Designing a minibinder against a probable branched-chain-amino-acid aminotransferase

Our target was a probable branched-chain-amino-acid aminotransferase, possibly just one domain of it, and our binder was a 92-residue miniprotein.

The target sequence: MSFPLDDRGLLLGDGLFETMLWVDGGLPRLDAHLARMAAGCETLGLPLFDISEARALCWAAPAEAGVDGIRAAVRLTLTAGSGGRGLDRPAAPAPRLAATAAAAPVVTTPADLALAKTRRNEGSPAARLKTLSYVDNVLARAEARAAGADEAVMRNNHGDLACAGAANLFWIAGGRLFTPALHCGVLSGLTRARVLDLARQLDVEVHEVATGAEALDEAEAVFLTNSLIGVRPVRRFEGETFGPHPLVERLRAAV

The starting binder: MKIKAVIYGEDGEEGKQLKFKSVEELKEYLKKEYPDVSIRFERILEKENRKIYVFKGKDKDGNLYQLVVLGDKDTDDDDIRELEFKVEDEEE

The predicted pose of the binder on its target:
Amino acid sequence: MSFPLDDRGLLLGDGLFETMLWVDGGLPRLDAHLARMAAGCETLGLPLFDISEARALCWAAPAEAGVDGIRAAVRLTLTAGSGGRGLDRPAAPAPRLAATAAAAPVVTTPADLALAKTRRNEGSPAARLKTLSYVDNVLARAEARAAGADEAVMRNNHGDLACAGAANLFWIAGGRLFTPALHCGVLSGLTRARVLDLARQLDVEVHEVATGAEALDEAEAVFLTNSLIGVRPVRRFEGETFGPHPLVERLRAAV
Amino acid sequence: MKIKAVIYGEDGEEGKQLKFKSVEELKEYLKKEYPDVSIRFERILEKENRKIYVFKGKDKDGNLYQLVVLGDKDTDDDDIRELEFKVEDEEE
């Protein structure tokens, strides 16, 4: 199914998406992804979508794409649908759902990072959601690629660390685990939450902080998280290099 | 003809895609692996080249399930609807 040209998702980025892992013929985090999309609907003032339909679409997408026999990413896209006038949604929104899938092989290499000039706008609810308005993330990724890196480190308008282009950011310093606080303009990542829980189970102090990029200069290790990569170690950021770290290896194995 | 299907419990993170040679093979699988689950047709989701058949399931303890079956544009809806099954009459 394709979206019509008058769909508000296309015209305005008015919608949400989820990217979830298909592995071994299943979607192990499906309901967590749907719950996050549902919470995003509440924040954006969209009606709740049909959960039964969303599940069916996600399960069918790998076979439709011919990737159901391998590791794949499933993307569920929700739009605000057609109608309304300008920025005003119609009185009775009719959201649309669609799911697609593509091959997503395991990433086995550590990441090189570069600091992006493009900022997260922590003053917008959209910076904490997976909305369809991802141009800033695209621009940040392009900056990182131009610098010879794999991913961008993004800051917010206060200059505090927020995230990578498509991942949450973590670092270890003094044997403690750190990640930017959600109010820094940070997606509440599903893998981010699992890492925080695992670290607490290991009696590691965890801190959600607002701090500048200089925190990474002192770090023992840096790593990225998202639903497709799990935990991905960082090898390099702005001239600093990082080697293997036992806590990162434990978190990567458990997540 | 090959049929791809998944049955998913509401409280589980699990559900694995399975392949079957026919609707009858899938029906036999469901009776063997989900003997206490009644299955009702819910709807068809139409895609460009495929039909997605959605069923709801419920066992004797009230646990809910979803069965999703993938057909193509030429799949006979009536063949798929033969998957409906009511458990309460199973022991007759």

The site lay along a target helix running from about S52 to E64, together with the stretch from W22 to A32 and the loop residues D50 and D68. The helix offered the small A56, A60 and A63 and the large W59, with charged residues around them. The binder faced this surface with several strands and their loops.

All structures here were generated by a model, and every effect on binding was predicted from those interfaces, with nothing measured. Each mutant was made from the best design so far, the reference, and compared with it. Changes always refer to binder positions.

1. We began with L70Y, which came out far behind in the prediction. The leucine, on the binder's fifth strand, had rested against the target's A60, and with tyrosine the model could no longer place the binder reliably. An alanine lets a partner approach the helix closely, so there was probably too little room for a rigid ring with a hydroxyl at its tip.

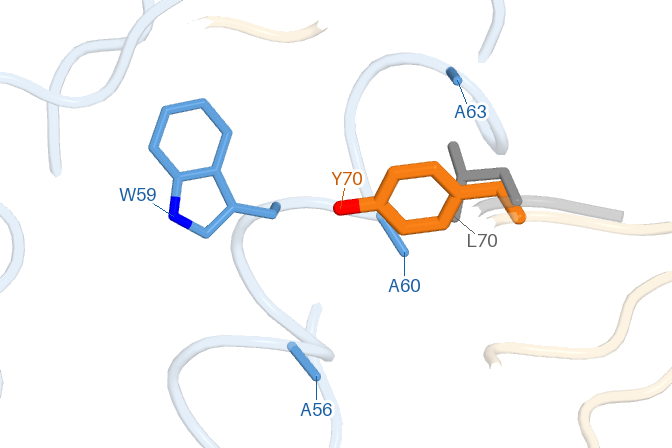
The L70Y change near target residues A56, W59, A60 and A63, with the old side chain in gray, the new one in orange and the target's residues in blue. Dashes in these pictures mark polar contacts in a single prediction; the description keeps to bonds found in a majority of the models.

2. The next mutant combined E10D, E13R, E42L and L70Y, and it too finished far behind, with no trustworthy arrangement of the complex. The binder's loop residues E10 and E13 had only grazed the target, while E42, on the third strand, had hydrogen-bonded to the target's S52. Since L70Y alone had caused a similar collapse, we learned little about the other changes.

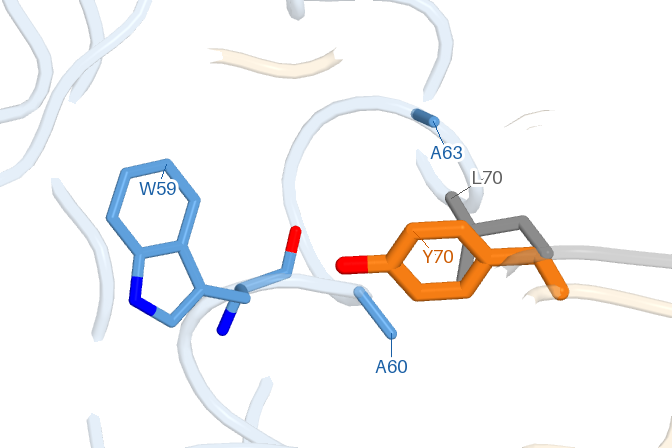
L70Y beside the target's W59, A60 and A63.

3. E13D, by itself, came out ahead in the prediction. The glutamate had skimmed the target's L27 and P28. The aspartate, shorter by one methylene, settled against the target's P28 and R29 and hydrogen-bonded to the backbone of L30 and D31. A short carboxylate is well suited to accepting bonds from backbone amides, which apparently outweighed its closeness to the negative side chain of target D31. This mutant became the reference.

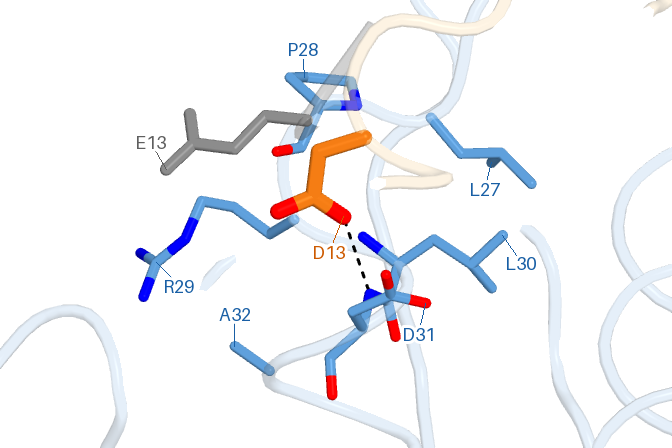
E13D and the target segment from L27 to A32.

4. With K4R and V6I, both on the first strand, the prediction put the mutant behind the reference. Arginine kept the lysine's salt bridge to target D68 and also touched A63, and isoleucine lay on target W59 as valine had. Farther off, the binder's G12 lost a backbone hydrogen bond to target D31, and its D13 came away from target R29. The larger side chains may have unsettled that loop, though we could not tell which was responsible.

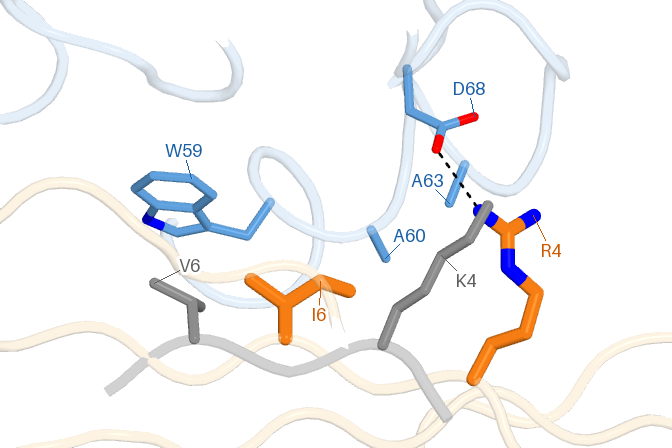
K4R and V6I with the target's W59, A60, A63 and D68.

5. A5D also came out behind. This first-strand alanine had made only glancing contact with target W59, and the aspartate brought a negative charge close to target D68. The binder's K19 gained a salt bridge to that residue, but its K16 lost a hydrogen bond to the backbone of target D24, and its E42 ended up near target D50. Repulsion between acids was a plausible cause of the setback.

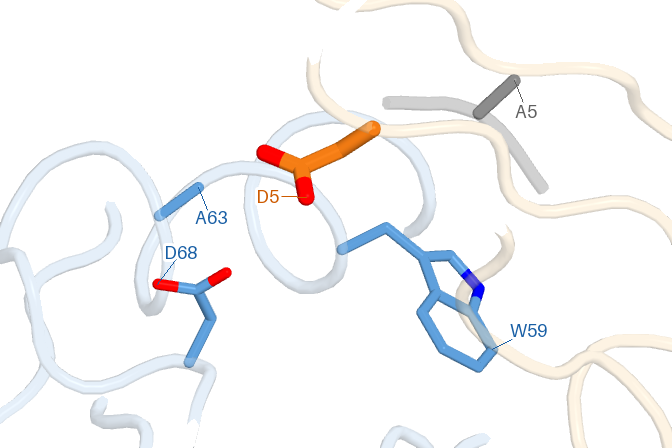
A5D near the target's W59, A63 and D68.

6. Pairing Q17M with R43K left the prediction about level. At loop position 17, methionine gave up the glutamine's hydrogen bond to target D68, but still lay against W22 and W59 and kept the backbone hydrogen bond with G25. Lysine at 43, on the third strand, preserved the salt bridge to target D50. Both replacements seemed able to do the main job of the original, and the reference stayed.

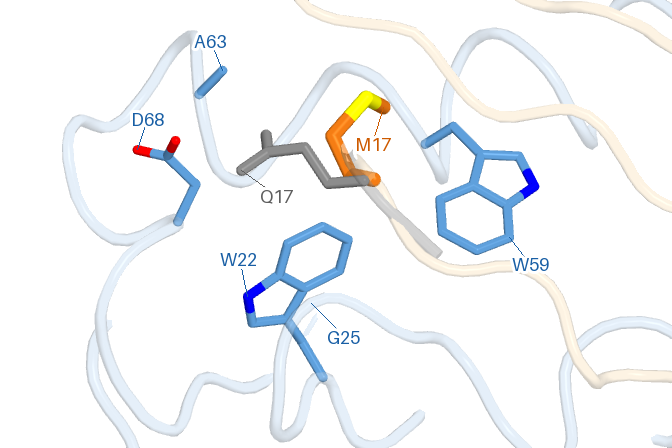
Q17M among the target's W22, G25, W59, A63 and D68.

7. K16R together with R50L came out ahead in the prediction. In the binder loop, arginine lost the lysine's hydrogen bond to the backbone of target D24 and only brushed the surface. On the fourth strand, leucine packed against target E64, as arginine had. These contacts did not explain the gain, and neither change could claim it alone. Both were carried forward.

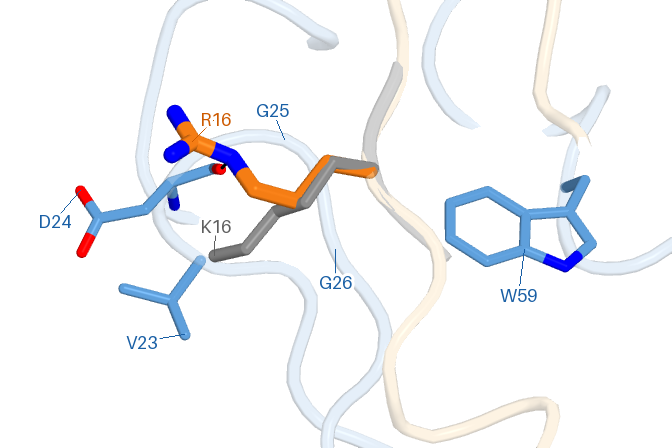
K16R alongside target residues V23 to G26 and W59.

8. A mutant carrying V6Q, Y8R, Q17I and L70G fell far behind, and the model found no convincing way to dock it. The binder's V6 and Y8 had covered target W59, its Q17 had lain against target W22, and its L70 had covered target A60. Making positions 6 and 8 more polar while removing the side chain at 70 probably stripped away too much nonpolar surface, although no single change could be blamed.

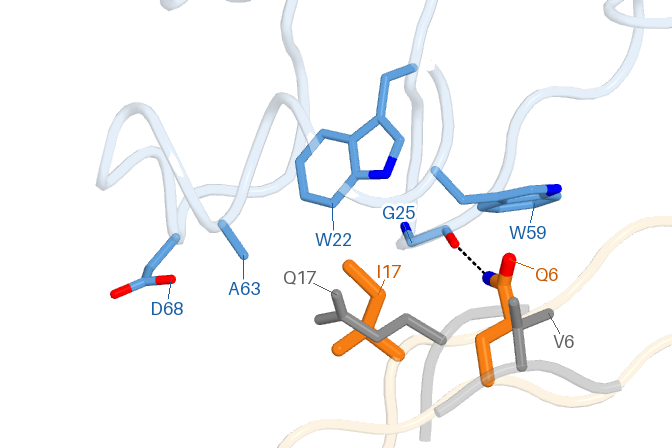
Q17I and V6Q with the target's W22, G25, W59, A63 and D68.

9. Then came Y8H, Q17M, E48P and Q66D, which together came out ahead in the prediction. Tyrosine at 8 had packed on the target's R55 and W59. Histidine, whose ring can both donate and accept hydrogen bonds, bonded to the target's D31, R55 and W59 and also reached L30. On the fifth strand, aspartate at 66 kept a hydrogen bond to target S52 and turned the glutamine's packing against R55 into a salt bridge. Methionine at 17 lay on the target's W22 and W59, while proline at loop position 48 just grazed target E64. Meanwhile, the binder's E14 engaged the backbone of target R29 and L30 as its D13 lost packing there. Better polar pairing around R55 was a reasonable explanation, but the credit belonged to the set, and all four changes entered the reference.

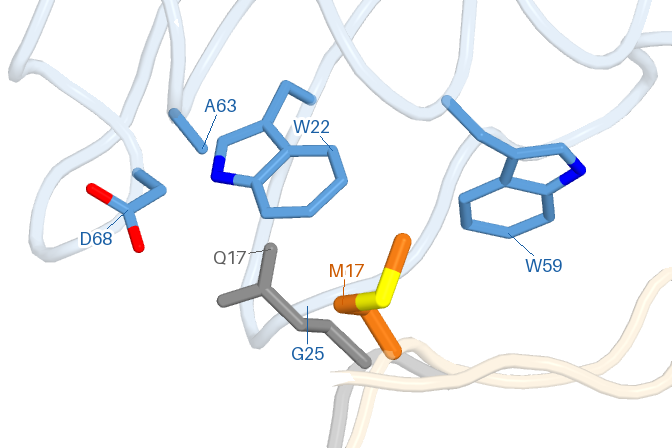
Q17M shown with the target's W22, G25, W59, A63 and D68.

10. For H8M, E14D, G15A and K47R, the predicted result was roughly a tie. Methionine lost the histidine's hydrogen bonds but packed on the target's R55 and W59, and the shorter aspartate at 14 let go of target residues R29 to D31. In return, alanine at 15 met target W59, and arginine at 47 formed a salt bridge with target E64. Gains may have offset losses, or the lost bonds may have mattered less than they appeared to. We kept the reference.

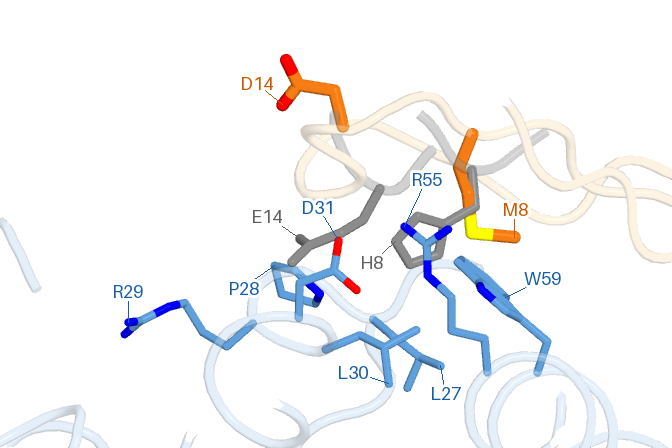
H8M and E14D near target residues L27 to D31, R55 and W59.

11. K4Y, V6T, I52V and V54S came out far behind as a group. Tyrosine at 4 lost the salt bridge to target D68, and threonine at 6 set a more polar side chain against target W59. On the fourth strand, valine at 52 still packed on target A60, and serine at 54 remained at the fringe of target A56. The binder's H8 also pulled away from target L30 and D31. Weaker anchoring of the first strand was a likely contributor.

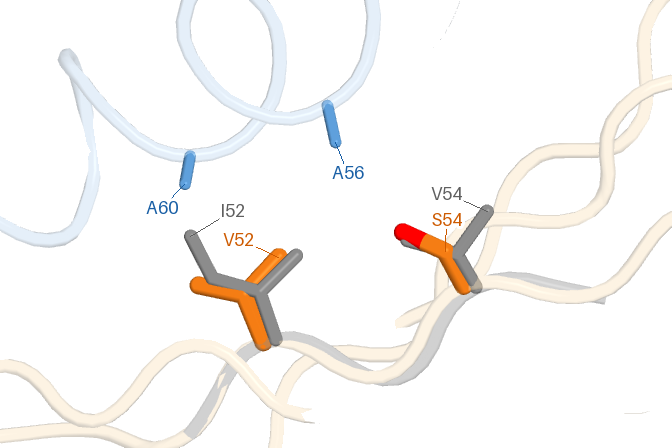
I52V and V54S facing the target's A56 and A60.

12. Tested alone, I52V came out even with the reference and was not adopted. Valine covered target A60 much as isoleucine had, so either branched, nonpolar side chain seemed adequate. This suggested that the previous mutant's large loss involved its other changes.

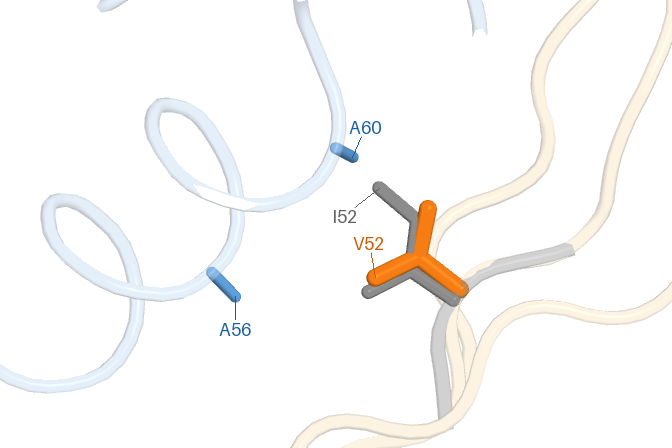
I52V opposite the target's A56 and A60.

13. The combination of K4R, K47E, L50F and D66H landed behind in the prediction. Arginine at 4 retained the salt bridge to target D68, and phenylalanine at 50 touched the same target residues as leucine, A63 and E64. However, glutamate at 47 placed a like charge beside target E64, and histidine at 66 replaced the salt bridge to target R55 with a hydrogen bond and packing. The binder's H8 again left target L30 and D31. Poorer charge matching could have accounted for the loss, though K4R had also appeared in an earlier losing mutant.

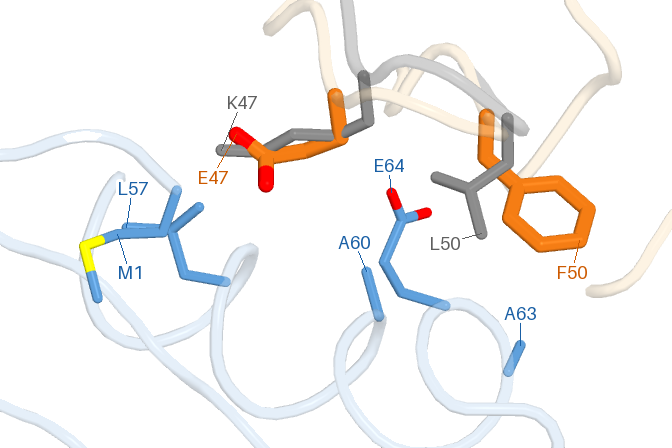
L50F and K47E with the target's L57, A60, A63 and E64.

14. With R16N, R43N, L45F and L70D, the mutant came out far behind, and the binder shifted on the target. Asparagine at 16 lost the backbone hydrogen bond to target D24 that arginine made in the current reference, and asparagine at 43 lost the salt bridge to target D50. Phenylalanine at 45 gained packing on the target's S52, E53 and A56. Aspartate at 70 gave up the nonpolar contact with target A60 and sat near the acidic E64. That looked especially costly, since every mutant replacing L70 had fared very badly, but it was not isolated here.

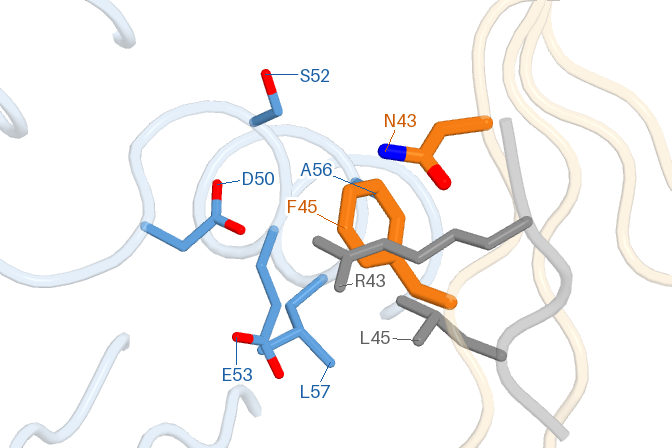
L45F and R43N near the target's D50, S52, E53, A56 and L57.

15. R16V made no clear difference to the prediction. Valine lost the hydrogen bond to the backbone of target D24 and kept only the packing against G25. Neither that bond nor the positive charge seemed essential, and the reference stood.

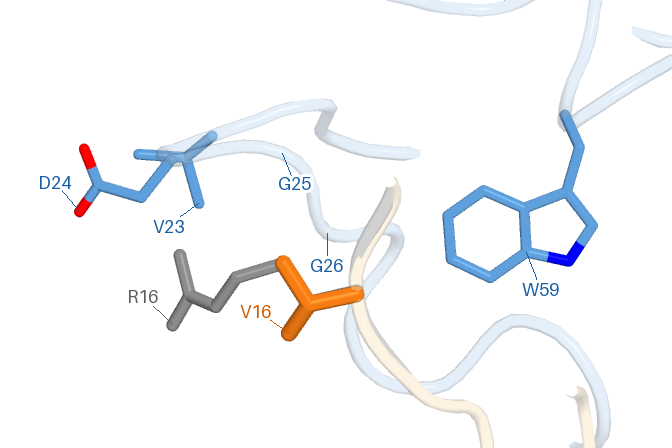
R16V beside target residues V23 to G26 and W59.

16. G15A came out neither ahead nor behind. The new methyl group packed on target W59, which glycine had scarcely reached, but the binder's H8 lost its hydrogen bond to target R55 and its E14 came off target R29. Small adjustments of the loop may have cancelled the extra packing, and the change was not kept.

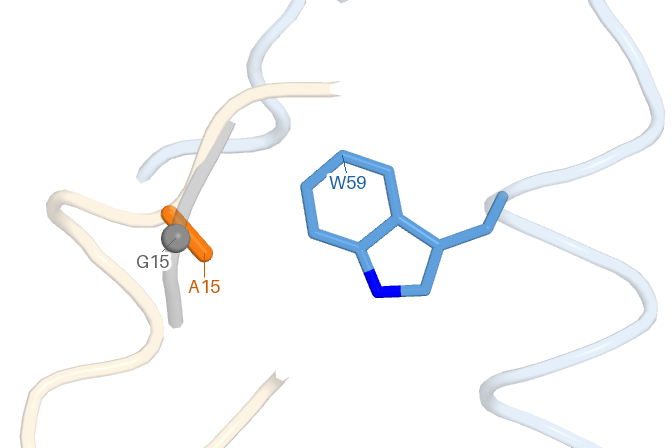
G15A next to the target's W59.

17. E14K, R43K, K47L and K60L together finished about level in the prediction. Lysine at 14 lost the glutamate's contacts with target residues R29 to D31, while the binder's D13 regained packing on target P28. Lysine at 43 formed salt bridges with the target's D50 and E53, leucine at 47 still packed on target E64, and binder position 60 stayed clear of the interface. Once more, the contacts of binder E14 looked replaceable, and the reference was unchanged.

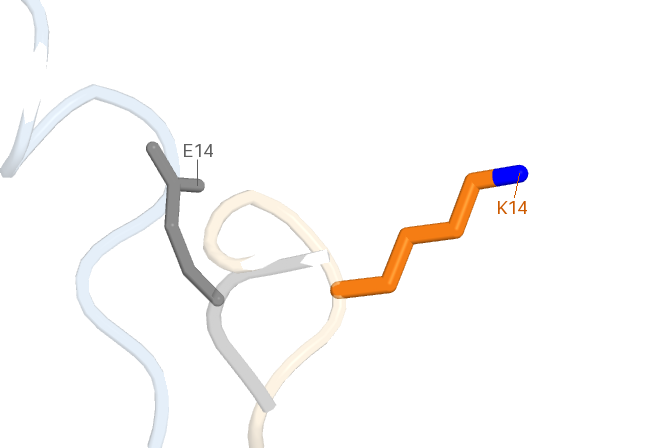
E14K, with the old binder laid onto the new pose and no target residue near enough to be drawn.

The best design overall was therefore mutant 9, carrying Y8H, E13D, K16R, Q17M, E48P, R50L and Q66D. It came out far ahead of the starting binder in the prediction, with a confidently modelled interface.

Its sequence: MKIKAVIHGEDGDEGRMLKFKSVEELKEYLKKEYPDVSIRFERILEKPNLKIYVFKGKDKDGNLYDLVVLGDKDTDDDDIRELEFKVEDEEE

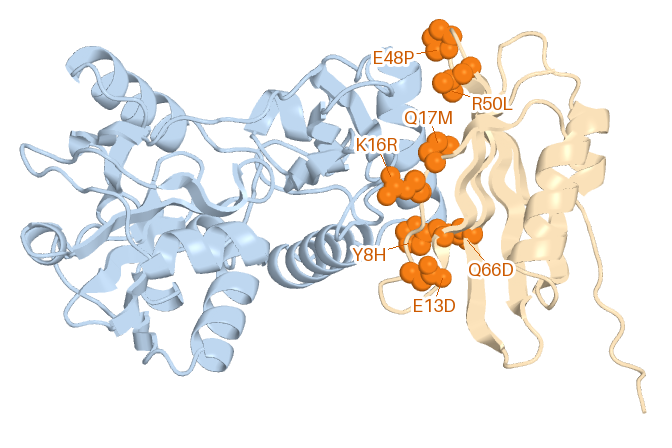
The whole final complex, with the target in pale blue, the binder in pale orange and the side chains that differ from the start as orange spheres.

So what did this target want from a binder? At the center, the predictions favored compact nonpolar side chains against the helix: binder V6 and V68 on target W59, and binder L70 and either isoleucine or valine at 52 on target A60. Leucine at 70 had the strongest support. Beside this core, methionine or glutamine at binder position 17 lay against target W22 while its backbone paired with target G25.

Around the edge, the favored designs matched the target's charges, with binder K4 opposite target D68, arginine or lysine at 43 opposite target D50, and binder D66 opposite target R55. Histidine at 8 and leucine at 50 belonged to the best design, though their individual contributions remained uncertain. Aspartate at 13, near the target's P28 to D31 segment, was the only change predicted to help on its own, whereas binder positions 14 to 16 were forgiving.

The predictions argued against tyrosine at 70 and an acid at 5, near target D68. Less directly, because the changes came in groups, they also discouraged glycine or aspartate at 70, polar side chains at 6, an acid facing target E64, and giving up the salt bridges at the rim.